# Mutational analysis of an antibody Fv designed against TusA

Target, the sulfurtransferase TusA from Gammaproteobacteria: MAVQPDDVLDACGLPCPLPLLKAKQGLARLKAGQLLEVIATDAGSWRDFETFAEQSIHELVAREERGERFHYWIRKGEEPVS

Starting Fv, numbered sequentially along each chain: VH: QVQLVQSGAEVKKPGSSVKVSCKASGGNFAFLVISWVRQAPGQGLEWMGWILPEFGITNYAQKFQGRVIITADESSNTAYMELNSLKSEDTAVYYCAKGSLVISSGGKIYQEGKFKIWGQGTMVTVSS VL: DIVLTQTPLSLPVSLGDQASISCRSSQSLVDKYGDNYLHWYLQKPGQSPKLLIYKASNRKSGVPDRFSGSGSGTDFTLKISRVEAEDLGVYFCSQDLGESPVTFGAGTKLELK

The predicted pose of the binder on its target:
């Protein structure tokens, strides 16, 4: 894809839930609307990132199975203003 | 949060065409996937197709293949659905809805149609 | 295309009743990861559909816990433990398994007796 993420997190080799925990940290460093790409190898991440997005302000805009690797593109949601 | 705002209601004659717009606003629009779904009065929902505007990739339901054209203008983040050769059974509310992108092994592209964000709907009435 | 058959098509209730709506799929909706790609929507008059339950049993954020989804494979159920006035409307099941076209059930109208 031609789209460039604002940051890339390499979570390969990490067992669940570590890819998700690191993704939360990565998203905390981004501004609303920015895009984080997460790369993981644990297949449990496929469901974990969907569940995370559904329970948060963030959006899982795309995911990809690429061989033994999984790619997730997560858009940081806009924090509510007081 | 992404919002979808559609163009206004239309009244059309049989044999004519309609083009409904769906403007996406808010947030980064990377990997935006827009589906079109219609609902005839008092009836269920019918998926028509989707577009990935960034690359102009489209997928149409077989029922509408040859009659529907889904396009997009990336500069305005607006998708369009054009339905040709209108008949009375095309009278319906037309919705756009935001899906998400899946790329499977082998590079196949498809949408996840768990639709959390919908446009407000556009009523299209086809009558003589 | 994958056909979804909802029963009943009309479900009259009194407020406070339990409600149960069935959705049967013409083929299994389970993917290779064990997830069931069956979702439930509520559509109130004059409104767009709103997602309630995704992947058979997961409540969307903000959906009351009186809503529950269950089932696997081809047979799915949506239950409402105590119907409230805001729950009235038409419920649709939907599937988005893999590359198949998205399809919807015909809907179940939840209405007062």
């Amino acid at each position: 894809m031609a789209v460039q993420p604002d940051d890339v997190l390499d979570a390969c080799g990490l067992p669940c839930p570590l890819p998700l925990l690191k993704a939360k940290q990565g998203l905390a460093r981004l501004k609303a609307g920015q895009l984080l790409e997460v790369i993981a190898t644990d297949a449990g991440s496929w469901r974990d990132f969907e569940t995370f997005a559904e329970q948060s302000i963030h959006e899982l805009v795309a995911r990809e199975e690429r061989g033994e690797r999984f790619h997730y593109w997560i858009r940081k949601g806009e924090e509510p203003v007081s | 949060q992404v919002q979808l705002v559609q163009s206004g209601a239309e009244v059309k004659k049989p044999g004519s065409s309609v083009k409904v717009s769906c403007k996406a606003s808010g947030g980064n629009f990377a990997f935006l996937v827009i589906s079109w779904v219609r609902q005839a009065p008092g009836q269920g929902l019918e998926w028509m197709g989707w577009i990935l505007p960034e690359f102009g990739i489209t997928n149409y339901a077989q029922k509408f293949q040859g009659r529907v054209i889904i396009t997009a203008d990336e500069s305005s983040n607006t998708a369009y659905m054009e339905l040709n050769s209108l008949k009375s059974e095309d009278t319906a509310v037309y919705y756009c809805a935001k899906g998400s992108l899946v790329i499977s092994s082998g590079g196949k592209i498809y949408q996840e149609g768990k639709f959390k964000i919908w446009g407000q709907g556009t009523m299209v009435t086809v009558s003589s | 295309d994958i056909v979804l058959t909802q029963t009943p098509l009309s479900l009259p209730v009194s407020l406070g009743d339990q409600a149960s709506i069935s959705c049967r799929s013409s083929q299994s909706l389970v993917d290779k990861y064990g997830d069931n790609y069956l979702h439930w929507y509520l559509q109130k008059p004059g409104q767009s559909p709103k997602l309630l339950i995704y992947k058979a049993s997961n409540r969307k954020s903000g959906v009351p816990d009186r809503f529950s989804g269950s089932g696997s494979g081809t047979d799915f159920t949506l239950k409402i433990s105590r119907v409230e006035a805001e729950d009235l409307g038409v419920y649709f099941c939907s599937q988005d398994l893999g590359e198949s076209p998205v399809t919807f059930g015909a809907g179940t109208k939840l209405e007062l007796k």

All structures are computed, and every statement about binding is a prediction from a modeled interface rather than a measurement.

## Variant 1

Heavy-chain p.Phe55Tyr with p.Lys114Ser is predicted to weaken binding relative to the starting design, which remains the parent. In the parent, Phe55 in CDR-H2 rests against target Met1 and Ala2, while Lys114 in CDR-H3 forms salt bridges with target Glu50 and Glu54. Tyrosine adds a hydroxyl and serine removes a charge, but the variant cannot be placed reliably, so its contacts are unknown.

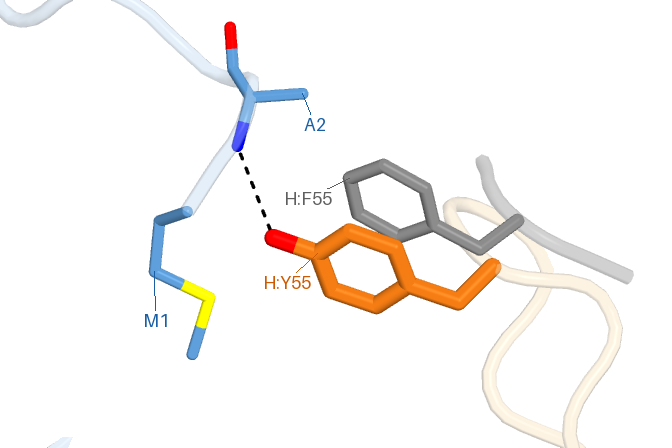
Heavy-chain p.Phe55Tyr beside target Met1 and Ala2, with the old side chain gray, the new one orange and target residues blue. These views use one predicted model apiece and draw its polar contacts as dashes; the discussion ignores those that don't recur across predictions.

## Variant 2

Combining heavy-chain p.Ser105Thr and p.Lys114Tyr is predicted to weaken binding. Ser105 in CDR-H3 only grazes target Glu65, and threonine is a modest change. Tyrosine cannot reproduce the salt bridges of Lys114. An uncompensated loss of charge may matter, although no dependable model confirms this.

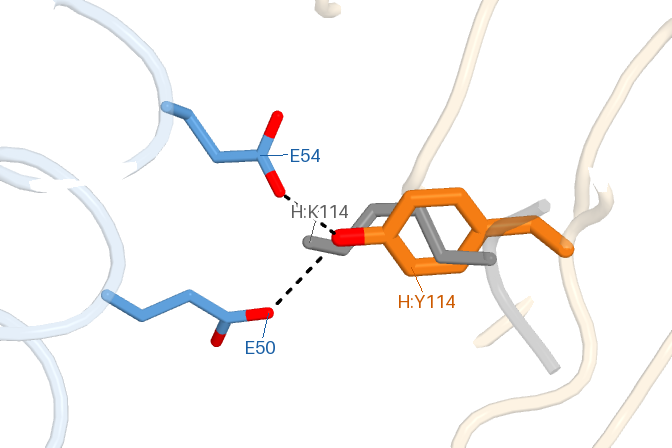
Heavy-chain p.Lys114Tyr with target Glu50 and Glu54.

## Variant 3

The heavy-chain CDR-H1 pair p.Phe29Tyr and p.Phe31His is predicted to weaken binding. Phe29 has no persistent target contact, whereas Phe31 fills a hydrophobic patch of target Met1, Val3, Val61, Ala62 and Trp73. The more polar histidine plausibly suits this patch less well, but the variant's placement is uncertain.

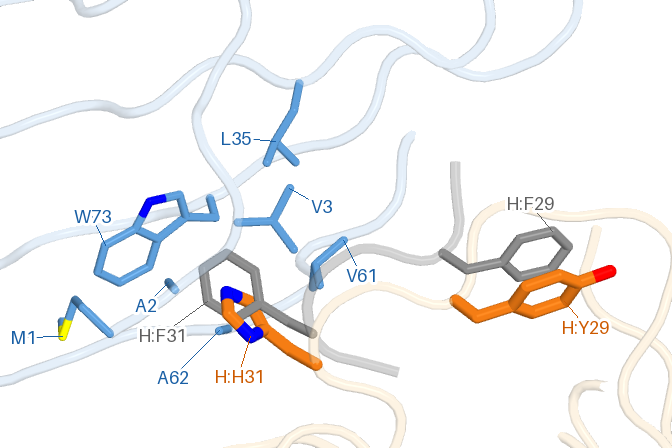
Heavy-chain p.Phe31His and p.Phe29Tyr, with target residues including Met1, Val3 and Trp73.

## Variant 4

Light-chain p.Tyr54Phe with p.Lys55Met is predicted to weaken binding greatly. Framework Tyr54 lies against target Glu54, and Lys55 in CDR-L2 pairs with target Glu50 while sitting near the like charge of target Arg63. No reliable pose emerges, but stripping a hydroxyl and a positive charge probably makes a poorer match for this acidic stretch of helix.

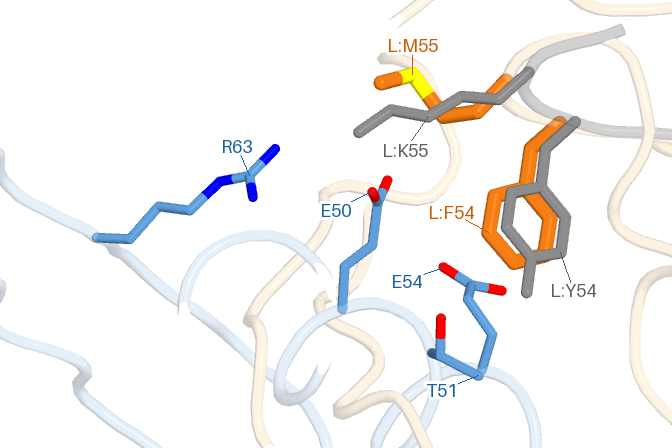
Light-chain p.Lys55Met and p.Tyr54Phe, overlaid on the parent's pose, with target Glu50, Thr51, Glu54 and Arg63.

## Variant 5

Together, heavy-chain p.Lys114Tyr and light-chain p.Leu29Val are predicted to weaken binding. Leu29 in CDR-L1 makes no lasting contact with TusA, and the variant's geometry is unresolved. Tyr114 has now fared poorly with different partners, which suggests a cost to losing the lysine's salt bridges when nothing replaces them.

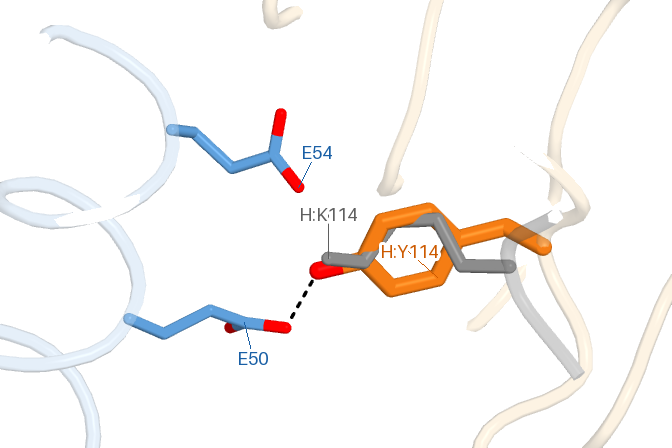
Heavy-chain p.Lys114Tyr near target Glu50 and Glu54.

## Variant 6

With heavy-chain p.Phe31Trp and p.Lys114Leu, binding is predicted to weaken sharply. Tryptophan may crowd the hydrophobic patch occupied by Phe31, and leucine removes a countercharge for target Glu50 and Glu54. Without a trustworthy pose or separate tests, neither mutation can be singled out.

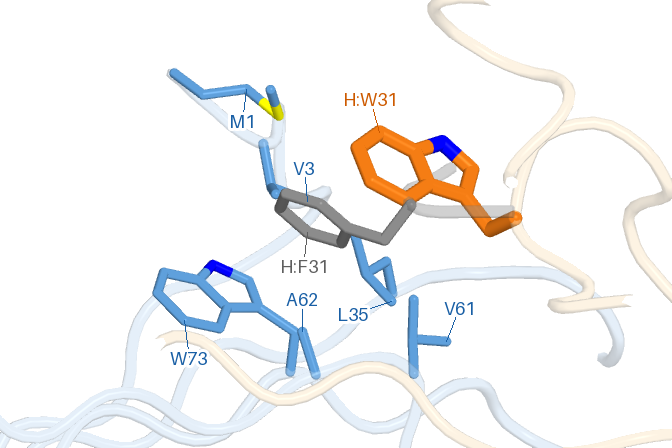
Heavy-chain p.Phe31Trp among target Met1, Val3, Leu35, Val61, Ala62 and Trp73.

## Variant 7

Light-chain p.Tyr54Asp plus p.Ser61Val is predicted to weaken binding. In the parent, Tyr54 leans on target Glu54, which Ser61 in CDR-L2 just reaches. Aspartate would trade an aromatic surface for a negative charge beside that glutamate. Repulsion is a reasonable inference, though the new contacts cannot be established.

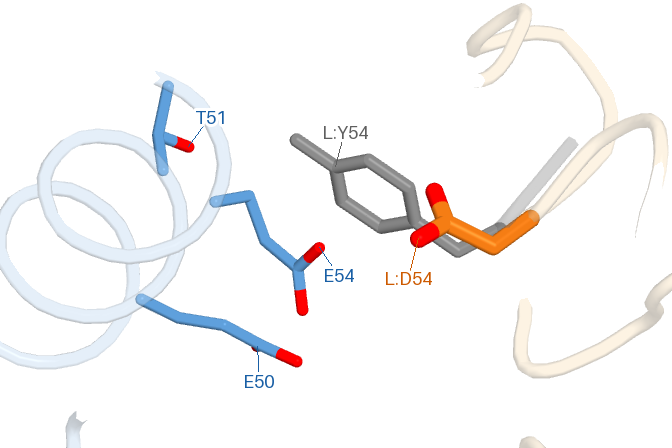
Light-chain p.Tyr54Asp with target Glu50, Thr51 and Glu54.

## Variant 8

Introducing heavy-chain p.Phe55Asp and p.Glu112Arg is predicted to weaken binding. Aspartate removes the ring that covers target Met1 and Ala2. Glu112 in CDR-H3 forms a salt bridge with target Arg63 but lies near target Glu50, so reversing its charge may simply exchange one repulsion for another. The model is too uncertain to tell.

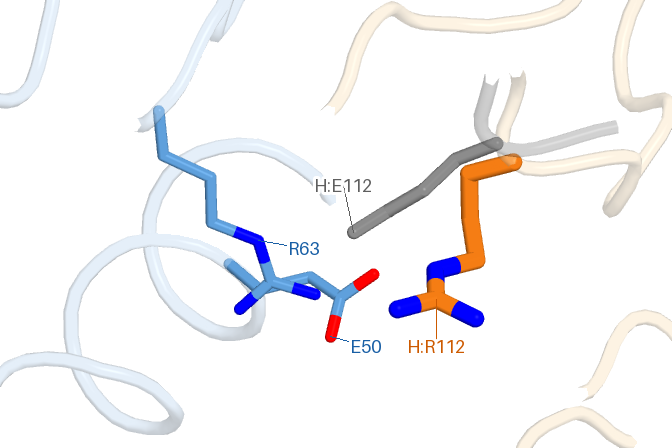
Heavy-chain p.Glu112Arg with target Glu50 and Arg63.

## Variant 9

Heavy-chain p.Pro53Phe with p.Ser105Arg is predicted to strengthen binding greatly, and this variant becomes the parent. Where Ser105 scarcely meets target Glu65, Arg105 lies along it, hydrogen-bonds to it through its own backbone, and also bonds to the backbone of target Gly67. Elsewhere, light-chain Tyr33 gains packing with target Phe70, and heavy-chain Asn28 loses packing with target Arg75.

The reach of arginine is the likelier explanation, since position 53 in CDR-H2 has no consistent target contact before or after. An indirect effect of replacing proline remains possible.

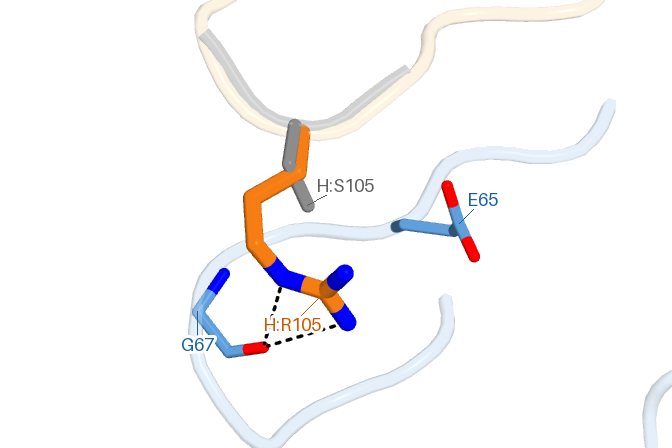
Heavy-chain p.Ser105Arg with target Glu65 and Gly67.

## Variant 10

The heavy-chain mutations p.Asn28Trp and p.Ile103Asp are predicted to weaken binding severely. Trp28 in CDR-H1 broadens a contact with target Gly33 to include Ala32 and Arg75. However, Asp103 in CDR-H3 loses the isoleucine's packing against target Met1 and Glu64 and its backbone hydrogen bonds with target Arg63 and Glu65. Heavy-chain Arg105 also loses its backbone bond to Glu65. Disrupted pairing with the target strand probably outweighs the added tryptophan surface.

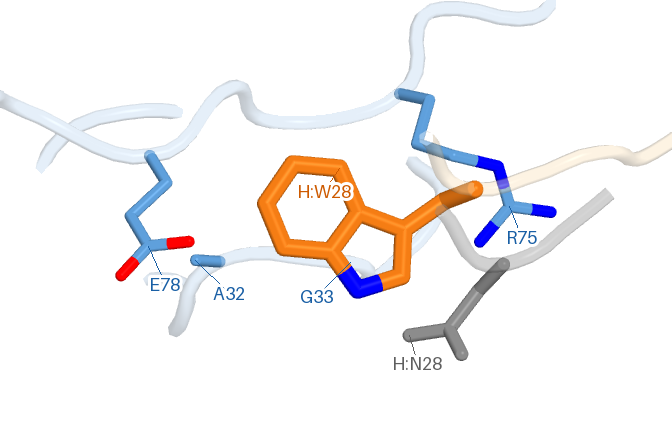
Heavy-chain p.Asn28Trp with target Ala32, Gly33, Arg75 and Glu78.

## Variant 11

Heavy-chain p.Ile103Lys with light-chain p.Tyr37Glu is predicted to leave binding about the same, and the parent is retained. Lys103 keeps the backbone pairing and the contact with target Glu64, though not Met1. In CDR-L1, Glu37 loses the tyrosine's hydrogen bond to target Arg63, while heavy-chain Arg105 gains a salt bridge with target Glu65. Gains and losses may roughly cancel.

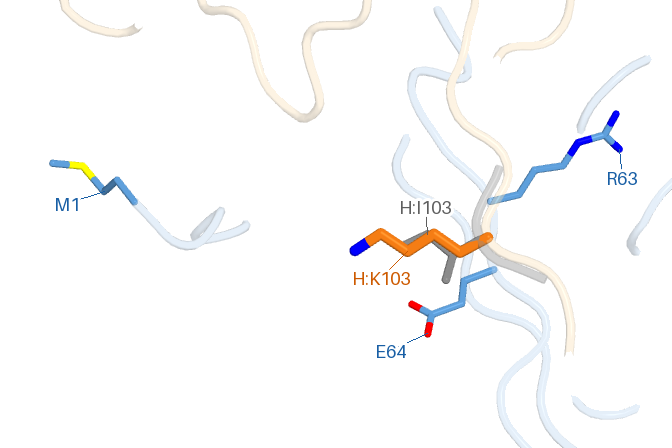
Heavy-chain p.Ile103Lys with target Met1, Arg63 and Glu64.

## Variant 12

Pairing heavy-chain p.Val102Tyr with light-chain p.Tyr33Lys is predicted to weaken binding. Both positions keep contact with target Trp46, and both new residues engage target Glu65, Tyr102 by a hydrogen bond and Lys33 by a salt bridge. Yet the packing of Tyr33 against target Glu65 and Phe70 disappears, as do the light-chain Lys32 salt bridge and heavy-chain Arg105 backbone bond to Glu65. The new partners for this glutamate appear to displace existing ones.

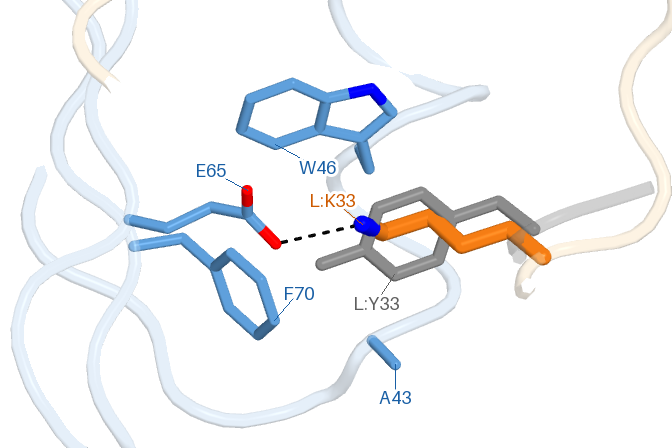
Light-chain p.Tyr33Lys with target Ala43, Trp46, Glu65 and Phe70.

## Variant 13

Together, heavy-chain p.Lys114Leu and light-chain p.Tyr37Arg are predicted to strengthen binding, and both are carried forward. Leu114 gives up the salt bridges to target Glu50 and Glu54 but still rests against Glu54. Arg37 exchanges a hydrogen bond to target Arg63 for a salt bridge with Glu50, despite lying near Arg63's positive charge. Heavy-chain Arg105 also gains a salt bridge with target Glu65.

The light chain plausibly supplies the charge that position 114 gives up, a compensation absent from the earlier Lys114 replacements.

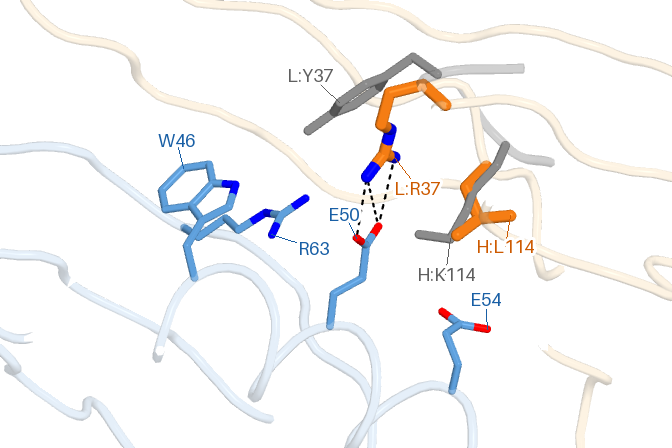
Heavy-chain p.Lys114Leu and light-chain p.Tyr37Arg with target Trp46, Glu50, Glu54 and Arg63.

## Variant 14

With heavy-chain p.Glu112Arg and light-chain p.Tyr33Phe, binding is predicted to weaken. Arg112 turns a salt bridge with target Arg63 into a close approach of like charges. Phe33 preserves the ring's packing but lacks the hydrogen bond to target Glu65, and heavy-chain Arg105 loses its backbone bond to that residue. Either mutation could account for the decline.

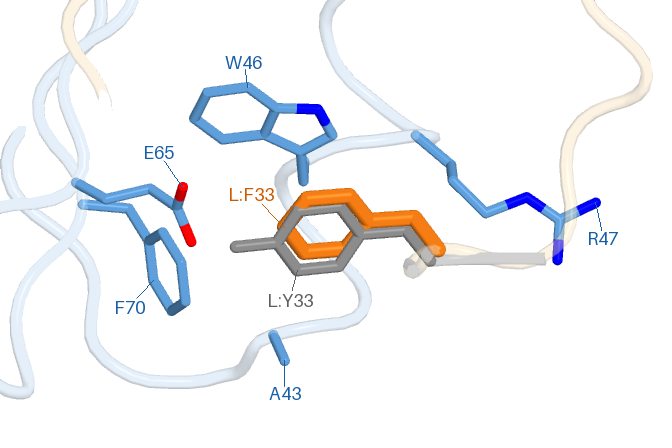
Light-chain p.Tyr33Phe with target Ala43, Trp46, Arg47, Glu65 and Phe70.

## Variant 15

Heavy-chain p.Ile103Leu plus light-chain p.Lys55Arg is predicted to leave binding essentially unchanged, so the parent stands. Leu103 preserves the strand pairing and adds contact with target Met1. Arg55 keeps the salt bridge to target Glu50 and the hydrogen bond to Thr51. It also meets target Arg47, where repulsion may offset the extra packing.

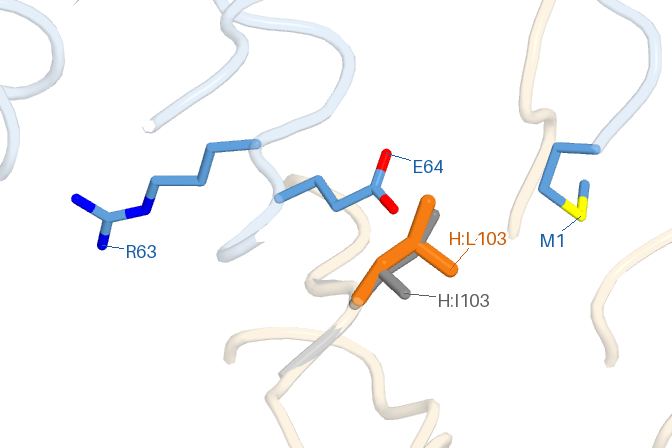
Heavy-chain p.Ile103Leu with target Met1, Arg63 and Glu64.

## Variant 16

Introducing heavy-chain p.Leu52Val and p.Glu112Phe is predicted to weaken binding. The shorter Val52 in CDR-H2 loses the leucine's contact with target Met1. Phe112 settles against target Trp46 and Arg63 but forfeits the salt bridge to Arg63. The new aromatic contacts apparently fail to make up for the combined losses.

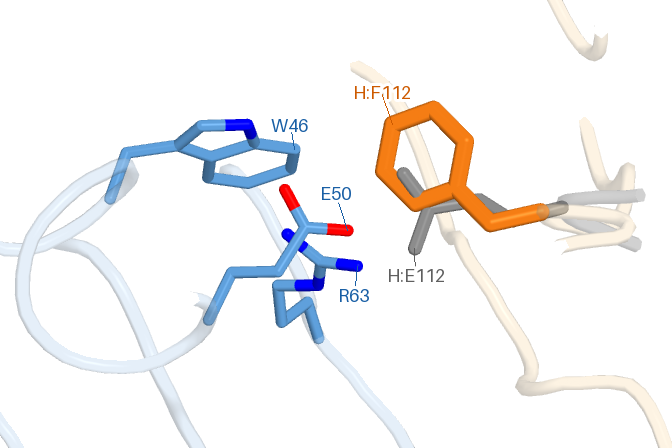
Heavy-chain p.Glu112Phe with target Trp46, Glu50 and Arg63.

## Variant 17

Heavy-chain p.Glu112Ser with light-chain p.Lys55Arg is predicted to strengthen binding, giving a new parent. Ser112 loses the salt bridge to target Arg63 but removes a negative charge beside target Glu50. Arg55 retains the bonds to target Glu50 and Thr51 and adds packing against Arg47. Heavy-chain Leu114 now touches Glu50, and light-chain Asp35 no longer sits close to that like charge.

Because Arg55 brings no net gain in variant 15, relief of repulsion around Glu50 is a plausible cause, although neither mutation is tested alone.

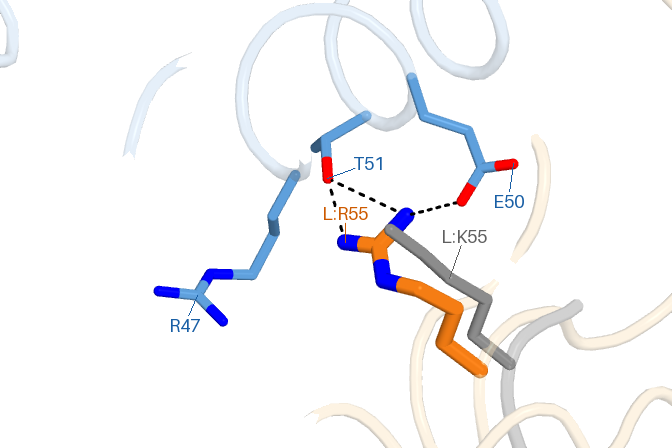
Light-chain p.Lys55Arg with target Arg47, Glu50 and Thr51.

## Variant 18

Combining heavy-chain p.Phe31Ile with light-chain p.Lys60Arg is predicted to weaken binding. Ile31 keeps target Met1 and Val3 and picks up Val61, but loses Ala62 and Trp73. In CDR-L2, Arg60 only brushes target Glu54, with which lysine forms a salt bridge. Preserving hydrophobicity and charge seems insufficient when side-chain shape changes.

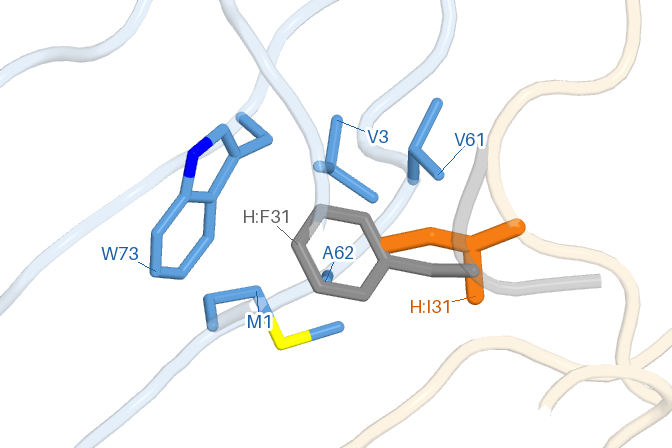
Heavy-chain p.Phe31Ile with target Met1, Val3, Val61, Ala62 and Trp73.

## Resulting design and target preferences

Variant 17 is the best design overall and is predicted to bind far more strongly than the start. It carries heavy-chain p.Pro53Phe, p.Ser105Arg, p.Glu112Ser and p.Lys114Leu, with light-chain p.Tyr37Arg and p.Lys55Arg.

Final sequence: VH: QVQLVQSGAEVKKPGSSVKVSCKASGGNFAFLVISWVRQAPGQGLEWMGWILFEFGITNYAQKFQGRVIITADESSNTAYMELNSLKSEDTAVYYCAKGSLVISRGGKIYQSGLFKIWGQGTMVTVSS VL: DIVLTQTPLSLPVSLGDQASISCRSSQSLVDKYGDNRLHWYLQKPGQSPKLLIYRASNRKSGVPDRFSGSGSGTDFTLKISRVEAEDLGVYFCSQDLGESPVTFGAGTKLELK

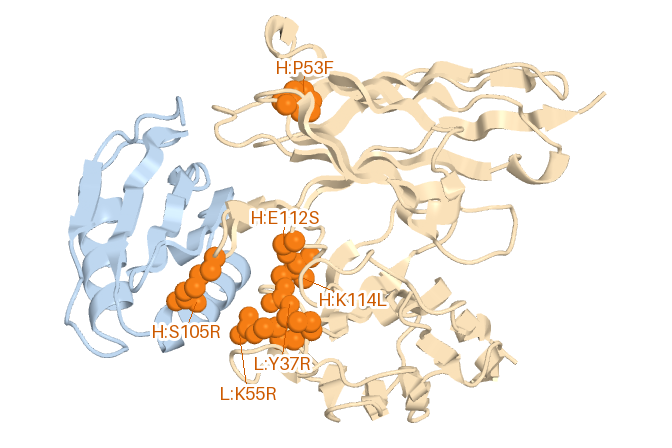
The final complex, with TusA pale blue, the Fv pale orange and side chains that differ from the start as orange spheres.

The predictions favor a CDR-H3 that pairs its backbone with the target strand from Val61 to Glu65, through heavy-chain Leu101 and Ile103. Leucine or lysine at 103 also preserves this pairing. Around target Glu65, they favor the long, cationic heavy-chain Arg105, together with light-chain Lys32 and Tyr33, the latter offering both a ring and a hydroxyl. On the hydrophobic patch around target Val3 and Trp73, designs with heavy-chain Phe31 fare best, although every alternative comes with a second mutation.

Along the target helix, Glu50 and Glu54 appear to call for positive partners, which either chain can supply: here light-chain Arg37, Arg55 and Lys60 and heavy-chain Lys116. Light-chain Tyr54 and heavy-chain Leu114 add packing, and a small neutral residue seems to suit heavy-chain position 112, between opposite target charges.

The predictions argue against aspartate at heavy-chain 103 or light-chain 54, arginine at heavy-chain 112, displacing the established partners of target Glu65, and removing positive charge near target Glu50 without replacing it.